Q: What is the target?

A: It is a DUF2963 domain-containing protein from Candidatus Phytoplasma sp. AldY-WA1, possibly just one domain of it. The site lies mainly on strands rich in tyrosine and lysine, with some adjoining loops.

Q: The target sequence is MKFKKHTRKHGYKIIEEYNSNNQLIKQTTYYTDDKTIWYITEYNEHGKLIKETTYNFDGTINCIKEFNEDKKIIKKTCYYFNYKTI

The starting binder, a 118-residue nanobody, is QVQLQESGGGLVQAGGSLRLSCAASGTISSSYAMGWYRQAPGKERELVAGIITESAPPYADSVKSRFTISRDNAKNTVYLQMNSLKPEDTAVYYCAADDLSPNGTDYWGQGTQVTVSS

Predicted structure:
Amino acid sequence: MKFKKHTRKHGYKIIEEYNSNNQLIKQTTYYTDDKTIWYITEYNEHGKLIKETTYNFDGTINCIKEFNEDKKIIKKTCYYFNYKTI
Amino acid sequence: QVQLQESGGGLVQAGGSLRLSCAASGTISSSYAMGWYRQAPGKERELVAGIITESAPPYADSVKSRFTISRDNAKNTVYLQMNSLKPEDTAVYYCAADDLSPNGTDYWGQGTQVTVSS
């Protein structure tokens, strides 16, 4: 069963999501207002970062990055003026 | 493994400006979340500003509009431009990096002293 933990890291509000095997699969990190999402990181079952989504302060997506097992970017989609793909 | 070295601190008059630099060695990439923190005498260390790739940086309320964090990936360096400095900005300023792993190691510089005289 999946579950969420609320915590702080380096002064930021964080929500961590875990799978039924108690492995971190997603972390949501907020701007300093504790309400607006700053970035989301997602992990595979081996604890490797596979996806990072960054947000503009207005809540729209800034960039989506996907990673290989060596933490190298294999796909990057960024939006100019919030809705353009590179 | 990442090593961080701050520079650019010093003594400045109130209303003045300073630019701090944090040079990173090793394999630090644009995927790391980085930030500046400060610790004044007798106080706990506090967040000043953060940066992760191209997103708008978060700032502590006490420094909004006066401080700007930026990153030069070609130089592997993070900056903190501090304008309109006040005596209450006096502190040791630390650069930090988070490699974003679930049990991740945080990297900290040794700090640089900023002193703002009235």
């Amino acid at each position: 069963m999946k579950f969420k933990k609320h915590t702080r890291k380096h002064g930021y509000k964080i929500i961590e999501e875990y799978n039924s095997n108690n492995q971190l699969i997603k972390q949501t990190t907020y701007y300093t207002d504790d309400k607006t999402i700053w970035y989301i990181t997602e992990y595979n079952e081996h604890g490797k970062l596979i996806k990072e989504t960054t947000y503009n302060f207005d809540g729209t997506i800034n960039c989506i990055k996907e990673f290989n097992e060596d933490k190298k970017i294999i796909k990057k989609t960024c939006y100019y003026f919030n809705y353009k793909t590179i | 493994q990442v090593q961080l070295q701050e520079s650019g601190g010093g003594l400045v008059q109130a209303g003045g400006s300073l630019r701090l630099s944090c040079a990173a060695s090793g394999t630090i990439s644009s995927s790391y979340a980085m930030g500046w923190y400060r610790q004044a005498p007798g106080k706990e260390r506090e967040l000043v500003a953060g940066i992760i790739t191209e997103s708008a940086p978060p700032y502590a309320d006490s420094v909004k509009s006066r401080f700007t964090i930026s990153r030069d990936n070609a130089k592997n360096t993070v900056y903190l431009q501090m304008n309109s400095l006040k005596p209450e900005d006096t502190a040791v300023y630390y650069c930090a990096a988070d490699d974003l792993s679930p049990n991740g190691t945080d990297y900290w510089g040794q700090g640089t002293q900023v002193t703002v005289s009235s």

How do they meet?

A: Counting sequentially along each chain, not by an antibody scheme, the binder's CDR2 lies against target Tyr12, Tyr31, Trp38 and Tyr39. CDR3 reaches target Lys9, Leu24 and Tyr43, while framework residues meet target His10 and Tyr12. All structures and binding effects here are model predictions, and experiments might show something different. Each variant is compared with the parent sequence, the best design up to that point.

Q: So if I introduce S31F and T53Q into the binder, does binding go down?

A: Yes, it is predicted to drop sharply. In the parent, CDR1's Ser31 rests against target Phe67, and CDR2's Thr53 touches and hydrogen-bonds to target Lys65. The variant has no reliable placement. Both replacements are larger, so crowding is possible, but either could be responsible.

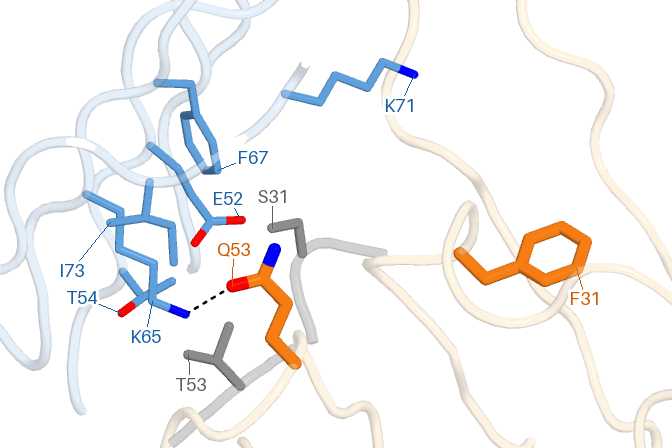
S31F and T53Q near target Lys65 and Phe67, with old side chains gray, new ones orange and target residues blue. These views use one predicted model apiece and draw its polar contacts as dashes; the text follows the consensus of the predictions, so the two can differ.

Q: Tell me what S55Y with P102G does to affinity for the target.

A: It lowers predicted affinity greatly. Binder Ser55 hydrogen-bonds to target Trp38 and, through its backbone, Asn62. Pro102 in CDR3 nestles against target Leu24, Tyr43 and Gly47. Tyrosine needs far more room and glycine gives up proline's rigid ring, which may explain why no dependable complex emerges.

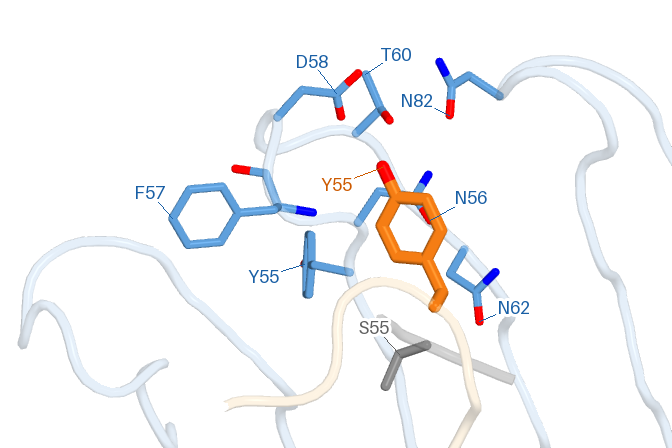
S55Y, overlaid on the parent's pose, near target Tyr55, Phe57 and Asn62.

Q: Does E54S with L100F improve binding to the target?

A: No, modelled binding is much worse. Binder Glu54 forms a salt bridge with target Lys76, which serine cannot keep. Leu100 fits against target Tyr39 and Leu49, its backbone bonded to Tyr43, and a rigid phenyl ring may suit that space poorly. The new contacts are too uncertain to describe.

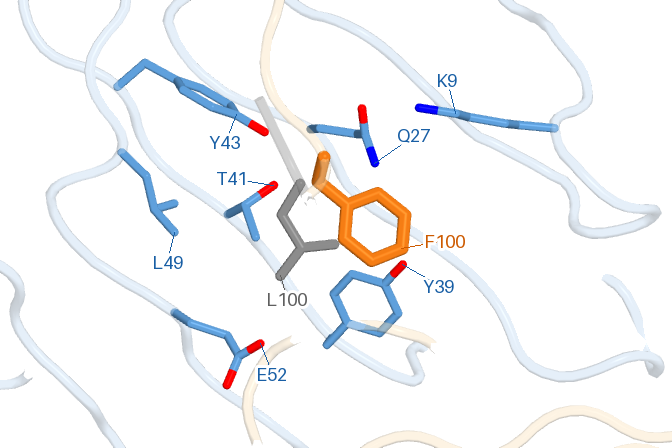
L100F among target Tyr39, Thr41, Tyr43 and Leu49.

Q: If I introduce I52W and A56D, does binding go down?

A: Yes, a steep fall is predicted. Binder Ile52 sits against target Trp38, Tyr39 and Glu52, and Ala56's backbone hydrogen-bonds to target Tyr31. The variant finds no settled position. Extra bulk or a charge beside these aromatic rings could be the cause.

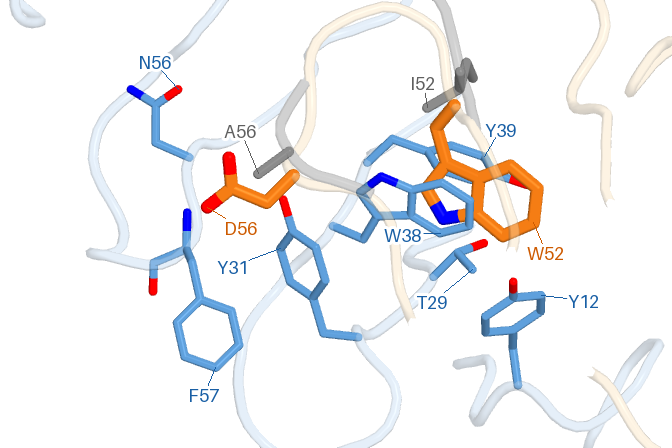
I52W and A56D, overlaid on the parent's pose, near target Tyr31, Trp38 and Tyr39.

Q: What do G50R and A56F do to affinity?

A: They lower it substantially in the prediction, leaving the docking uncertain. The binder's Gly50 and Ala56 make backbone hydrogen bonds to target Tyr12 and Tyr31, respectively. Such bonds need a close approach, which large side chains might obstruct.

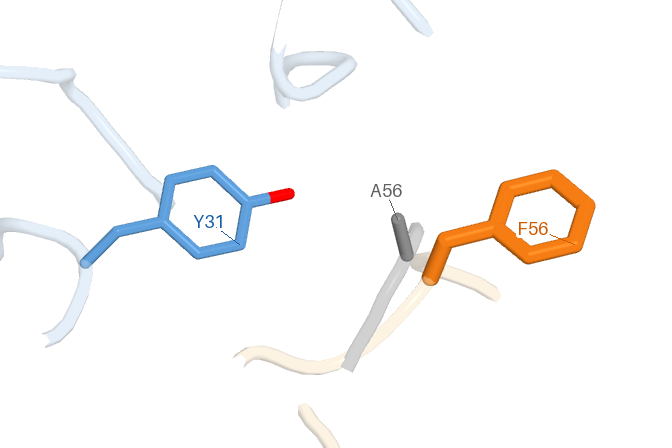
A56F, overlaid on the parent's pose, beside target Tyr31.

Q: Does A56L with D99E improve binding?

A: No, it is expected to be far weaker, with no trustworthy arrangement. Binder Ala56 and Asp99 bond through their backbones to target Tyr31 and Lys71. Glutamate keeps the charge but adds length, while leucine again enlarges position 56. Either might displace a backbone bond.

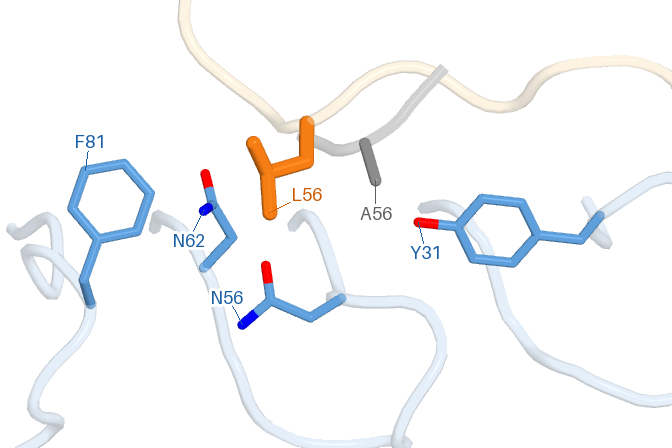
A56L near target Tyr31, Asn62 and Phe81.

Q: So if I introduce G50F and T53S, does binding go down?

A: Yes, predicted binding falls heavily. Phenylalanine adds a ring where binder Gly50 approaches target Tyr12. Serine keeps Thr53's hydroxyl but lacks a methyl that may help it lie against target Lys65. The ring seems the bigger disturbance, though the unresolved complex cannot confirm that.

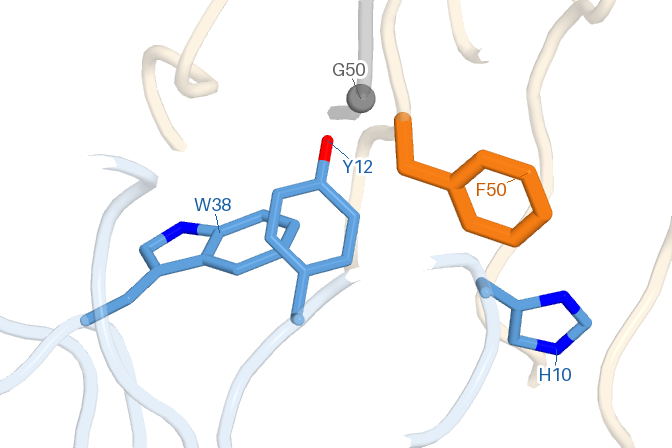
G50F near target His10, Tyr12 and Trp38.

Q: Tell me what I52Y with E54V does to affinity.

A: It brings a large predicted loss and no clear binding geometry. Tyrosine may be too big for binder Ile52's place against target Trp38 and Tyr39. Valine also removes the charge that pairs binder Glu54 with target Lys76.

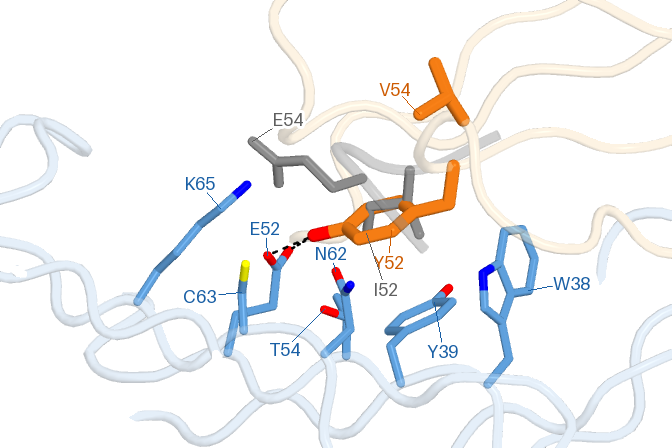
I52Y and E54V near target Trp38, Tyr39, Glu52 and Lys65.

Q: Does Y32H with I52G improve binding?

A: No, computed binding is far poorer, and the nanobody's position is uncertain. Its Tyr32, in CDR1, has no lasting target contact, whereas glycine strips away the Ile52 side chain that meets target Trp38 and Tyr39. Position 52 may need filling without overfilling.

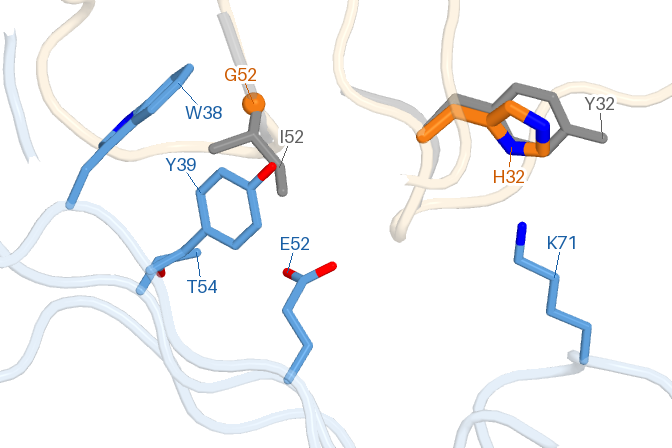
I52G and Y32H, overlaid on the parent's pose, with target Trp38, Tyr39 and Lys71.

Q: If I introduce G50P and S55N, does binding go down?

A: Yes, it drops markedly in the model, with no convincing complex. Proline constrains the binder backbone where Gly50 bonds to target Tyr12. Asparagine stays polar but may not reproduce Ser55's geometry with target Trp38 and Asn62.

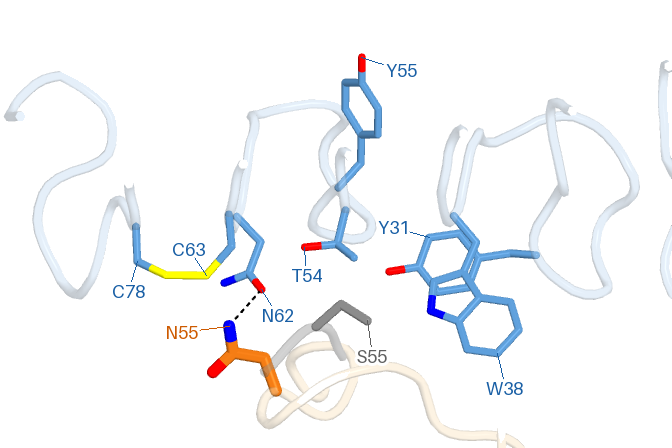
S55N near target Tyr31, Trp38 and Asn62.

Q: What do S30N and P102F do to affinity?

A: They cut predicted affinity severely, and the fit is unresolved. Binder Ser30 only grazes target Lys65 and Ile73, so Pro102 is the likelier sensitive position. Phenylalanine is hydrophobic too, but may not match proline's compact shape against target Leu24 and Tyr43.

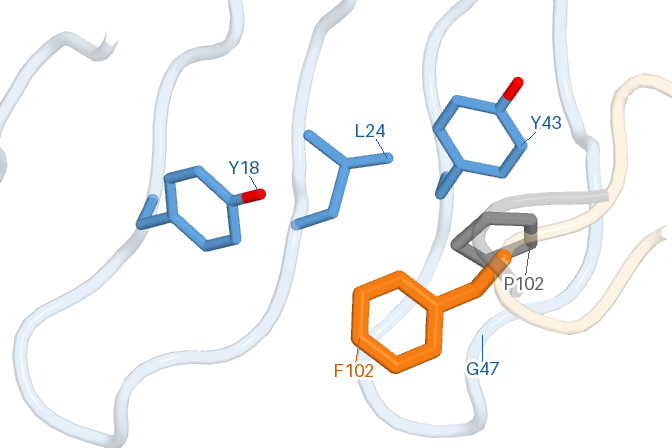
P102F beside target Tyr18, Leu24, Tyr43 and Gly47.

Q: Does Y32H with I51L improve binding?

A: No, it is predicted to be much worse, without a reliable docking. The contacts do not explain this: binder Tyr32 has no steady partner, and Ile51 merely brushes target Trp38. These residues might support the binder's own loops.

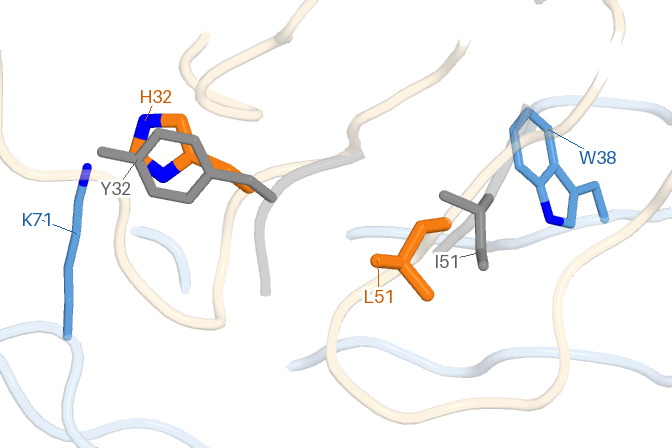
I51L and Y32H with target Trp38 and Lys71.

Q: So if I introduce S101N and D106A, does binding go down?

A: Yes, the expected drop is large, and no placement is credible. In CDR3, Ser101 hardly reaches target Tyr43, but Asp106 both touches and hydrogen-bonds to target His10. Alanine's side chain cannot make that bond, a plausible cost.

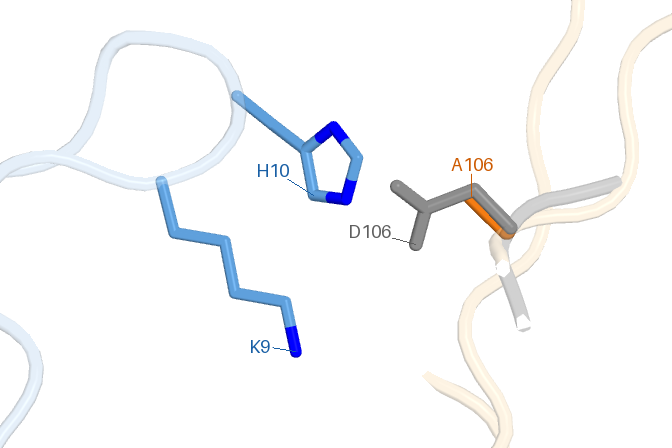
D106A beside target Lys9 and His10.

Q: Tell me what G50Y with P58I does to affinity.

A: It lowers modelled affinity a great deal, leaving no dependable structure. Binder Pro58 lies among target Tyr12, Tyr31 and Trp38, and Gly50 bonds to that same Tyr12. Every replacement of Gly50 so far accompanies a large loss, so isoleucine need not be at fault.

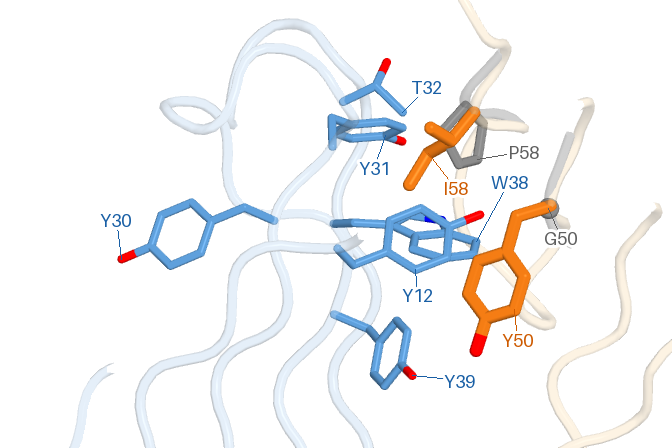
P58I and G50Y, overlaid on the parent's pose, near target Tyr12, Tyr31 and Trp38.

Q: Does Y32F with P57V improve binding?

A: No, predicted binding is worse. The binder's new Phe32 skims target Lys71, and Val57, like the proline, only brushes target Tyr31. Elsewhere, binder Thr53 and Ser55 gain hydrogen bonds to target Asn62, and Ala56's backbone gains one to target Trp38. However, Thr53 loses target Lys65, and Glu54 loses its salt bridge to target Lys76. CDR2 appears to shift, perhaps losing more than it gains.

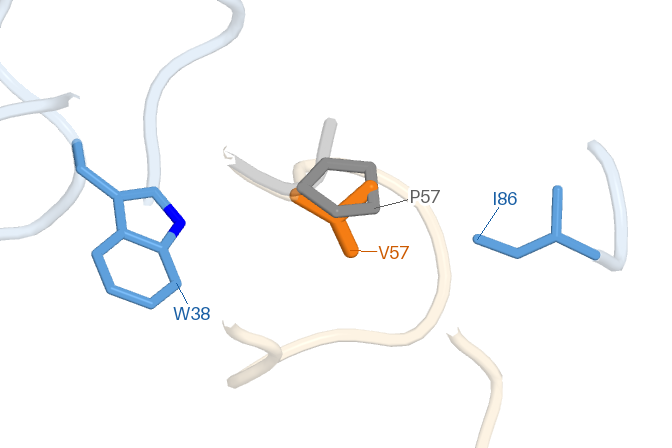
P57V with target Trp38 and Ile86.

Q: If I introduce S31D and N103T, does binding go down?

A: No, it is predicted to go up, and this variant becomes the parent sequence. Binder Asp31 keeps serine's contact with target Phe67 and adds a salt bridge to target Lys65. That plausibly outweighs its nearness to the like-charged target Glu52, with which binder Ile52 loses contact. Position 103 in CDR3 has no steady partner before or after, though its contribution cannot be excluded.

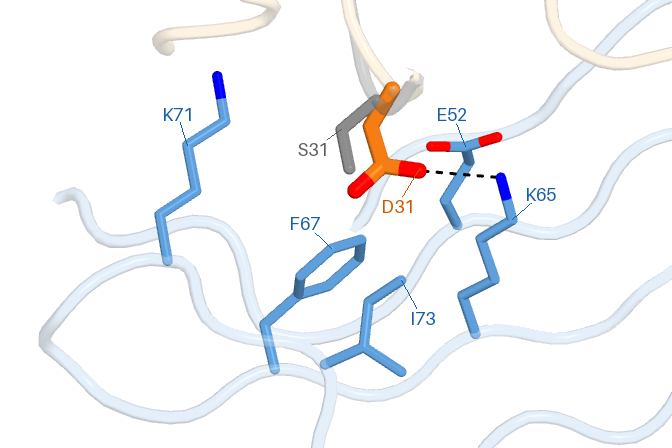
S31D near target Glu52, Lys65 and Phe67.

Q: What do I52V and P102A do to this parent's affinity?

A: They lower it sharply in the prediction, so the parent stays. Binder Ile52 now contacts target Trp38, Tyr39 and Thr54, while Pro102 meets target Leu24, Tyr43 and Gly47. The variant has no well-defined placement. Trimming both side chains may loosen two close fits at once.

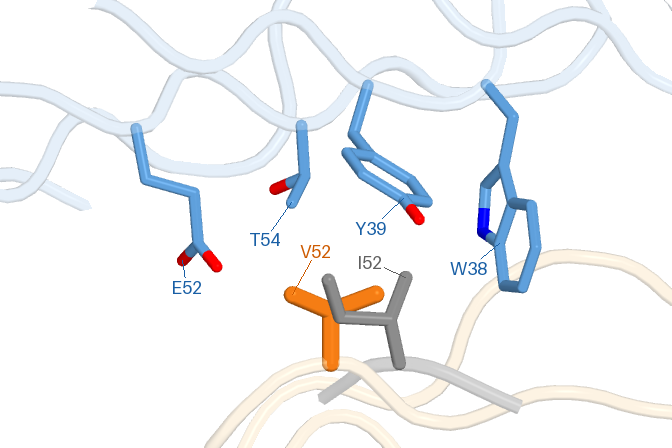
I52V beside target Trp38, Tyr39, Glu52 and Thr54.

Q: Does P58N with T105P improve binding to the target?

A: Yes, predicted binding improves, and both edits are kept. Binder Asn58 retains proline's contacts with target Tyr31 and Trp38, gives up Tyr12, and hydrogen-bonds to the backbone of target Tyr30 and Thr32. Its amide apparently satisfies polar groups that proline's ring cannot. Position 105 has no steady target contact either way, though proline could stiffen CDR3.

Nearby, binder Thr53 and Ser55 gain hydrogen bonds to target Asn62. Ser55 loses target Trp38, and Ala56's backbone switches from target Tyr31 to Trp38. The same new bonds appear in the poorer Y32F and P57V variant, so they alone are unlikely to explain the improvement.

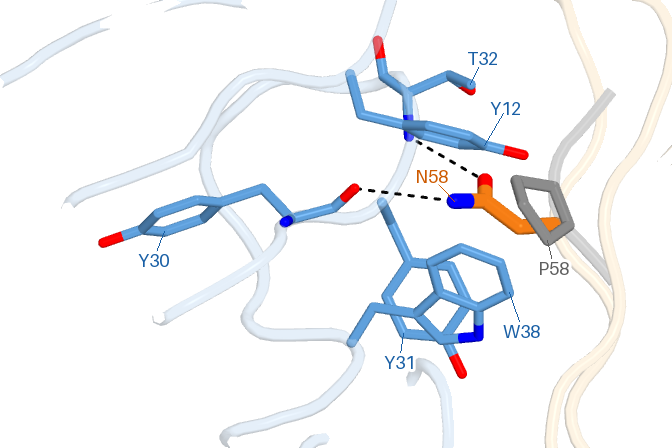
P58N among target Tyr12, Tyr30, Tyr31, Thr32 and Trp38.

Q: Which design is best overall?

A: The one carrying S31D, P58N, N103T and T105P. It is predicted to bind far better than the start, with a confidently modelled interface.

Its sequence is QVQLQESGGGLVQAGGSLRLSCAASGTISSDYAMGWYRQAPGKERELVAGIITESAPNYADSVKSRFTISRDNAKNTVYLQMNSLKPEDTAVYYCAADDLSPTGPDYWGQGTQVTVSS

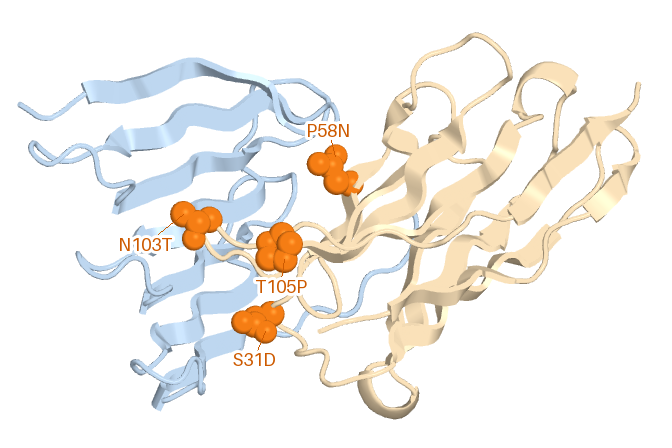
The final complex, with the target pale blue, the binder pale orange and side chains differing from the start as orange spheres.

Q: So what does this target want from a binder?

A: The predictions favor compact side chains against its aromatic surface, together with well-placed hydrogen bonds. In CDR2, that means Ile52 against target Trp38 and Tyr39, small polar Thr53 and Ser55 at target Asn62, and small Ala56 with its backbone near target Trp38. Asn58 supplies an amide for the target's backbone, and Tyr59's backbone bonds to target Thr32.

In CDR3, they favor hydrophobic Leu100 against target Tyr39 and Thr41, and Pro102 against target Leu24 and Tyr43. Acidic Asp98 pairs with target Lys9, Asp99's backbone bonds to target Lys71, and Asp106 bonds to target His10. The framework's Tyr37 and Trp108 also meet that histidine, while its Leu47 meets target Tyr12. Asp31 accompanies an improvement, but neither its salt bridge nor Glu54's is among the final design's steady contacts, so those look less secure.

The predictions disfavor replacing binder Gly50, enlarging Ala56, and making Ile52 or Pro102 either larger or smaller. Even Tyr32, with little target contact, appears only in poorer variants when changed. Because every variant pairs two edits, these preferences are inferences about the individual positions.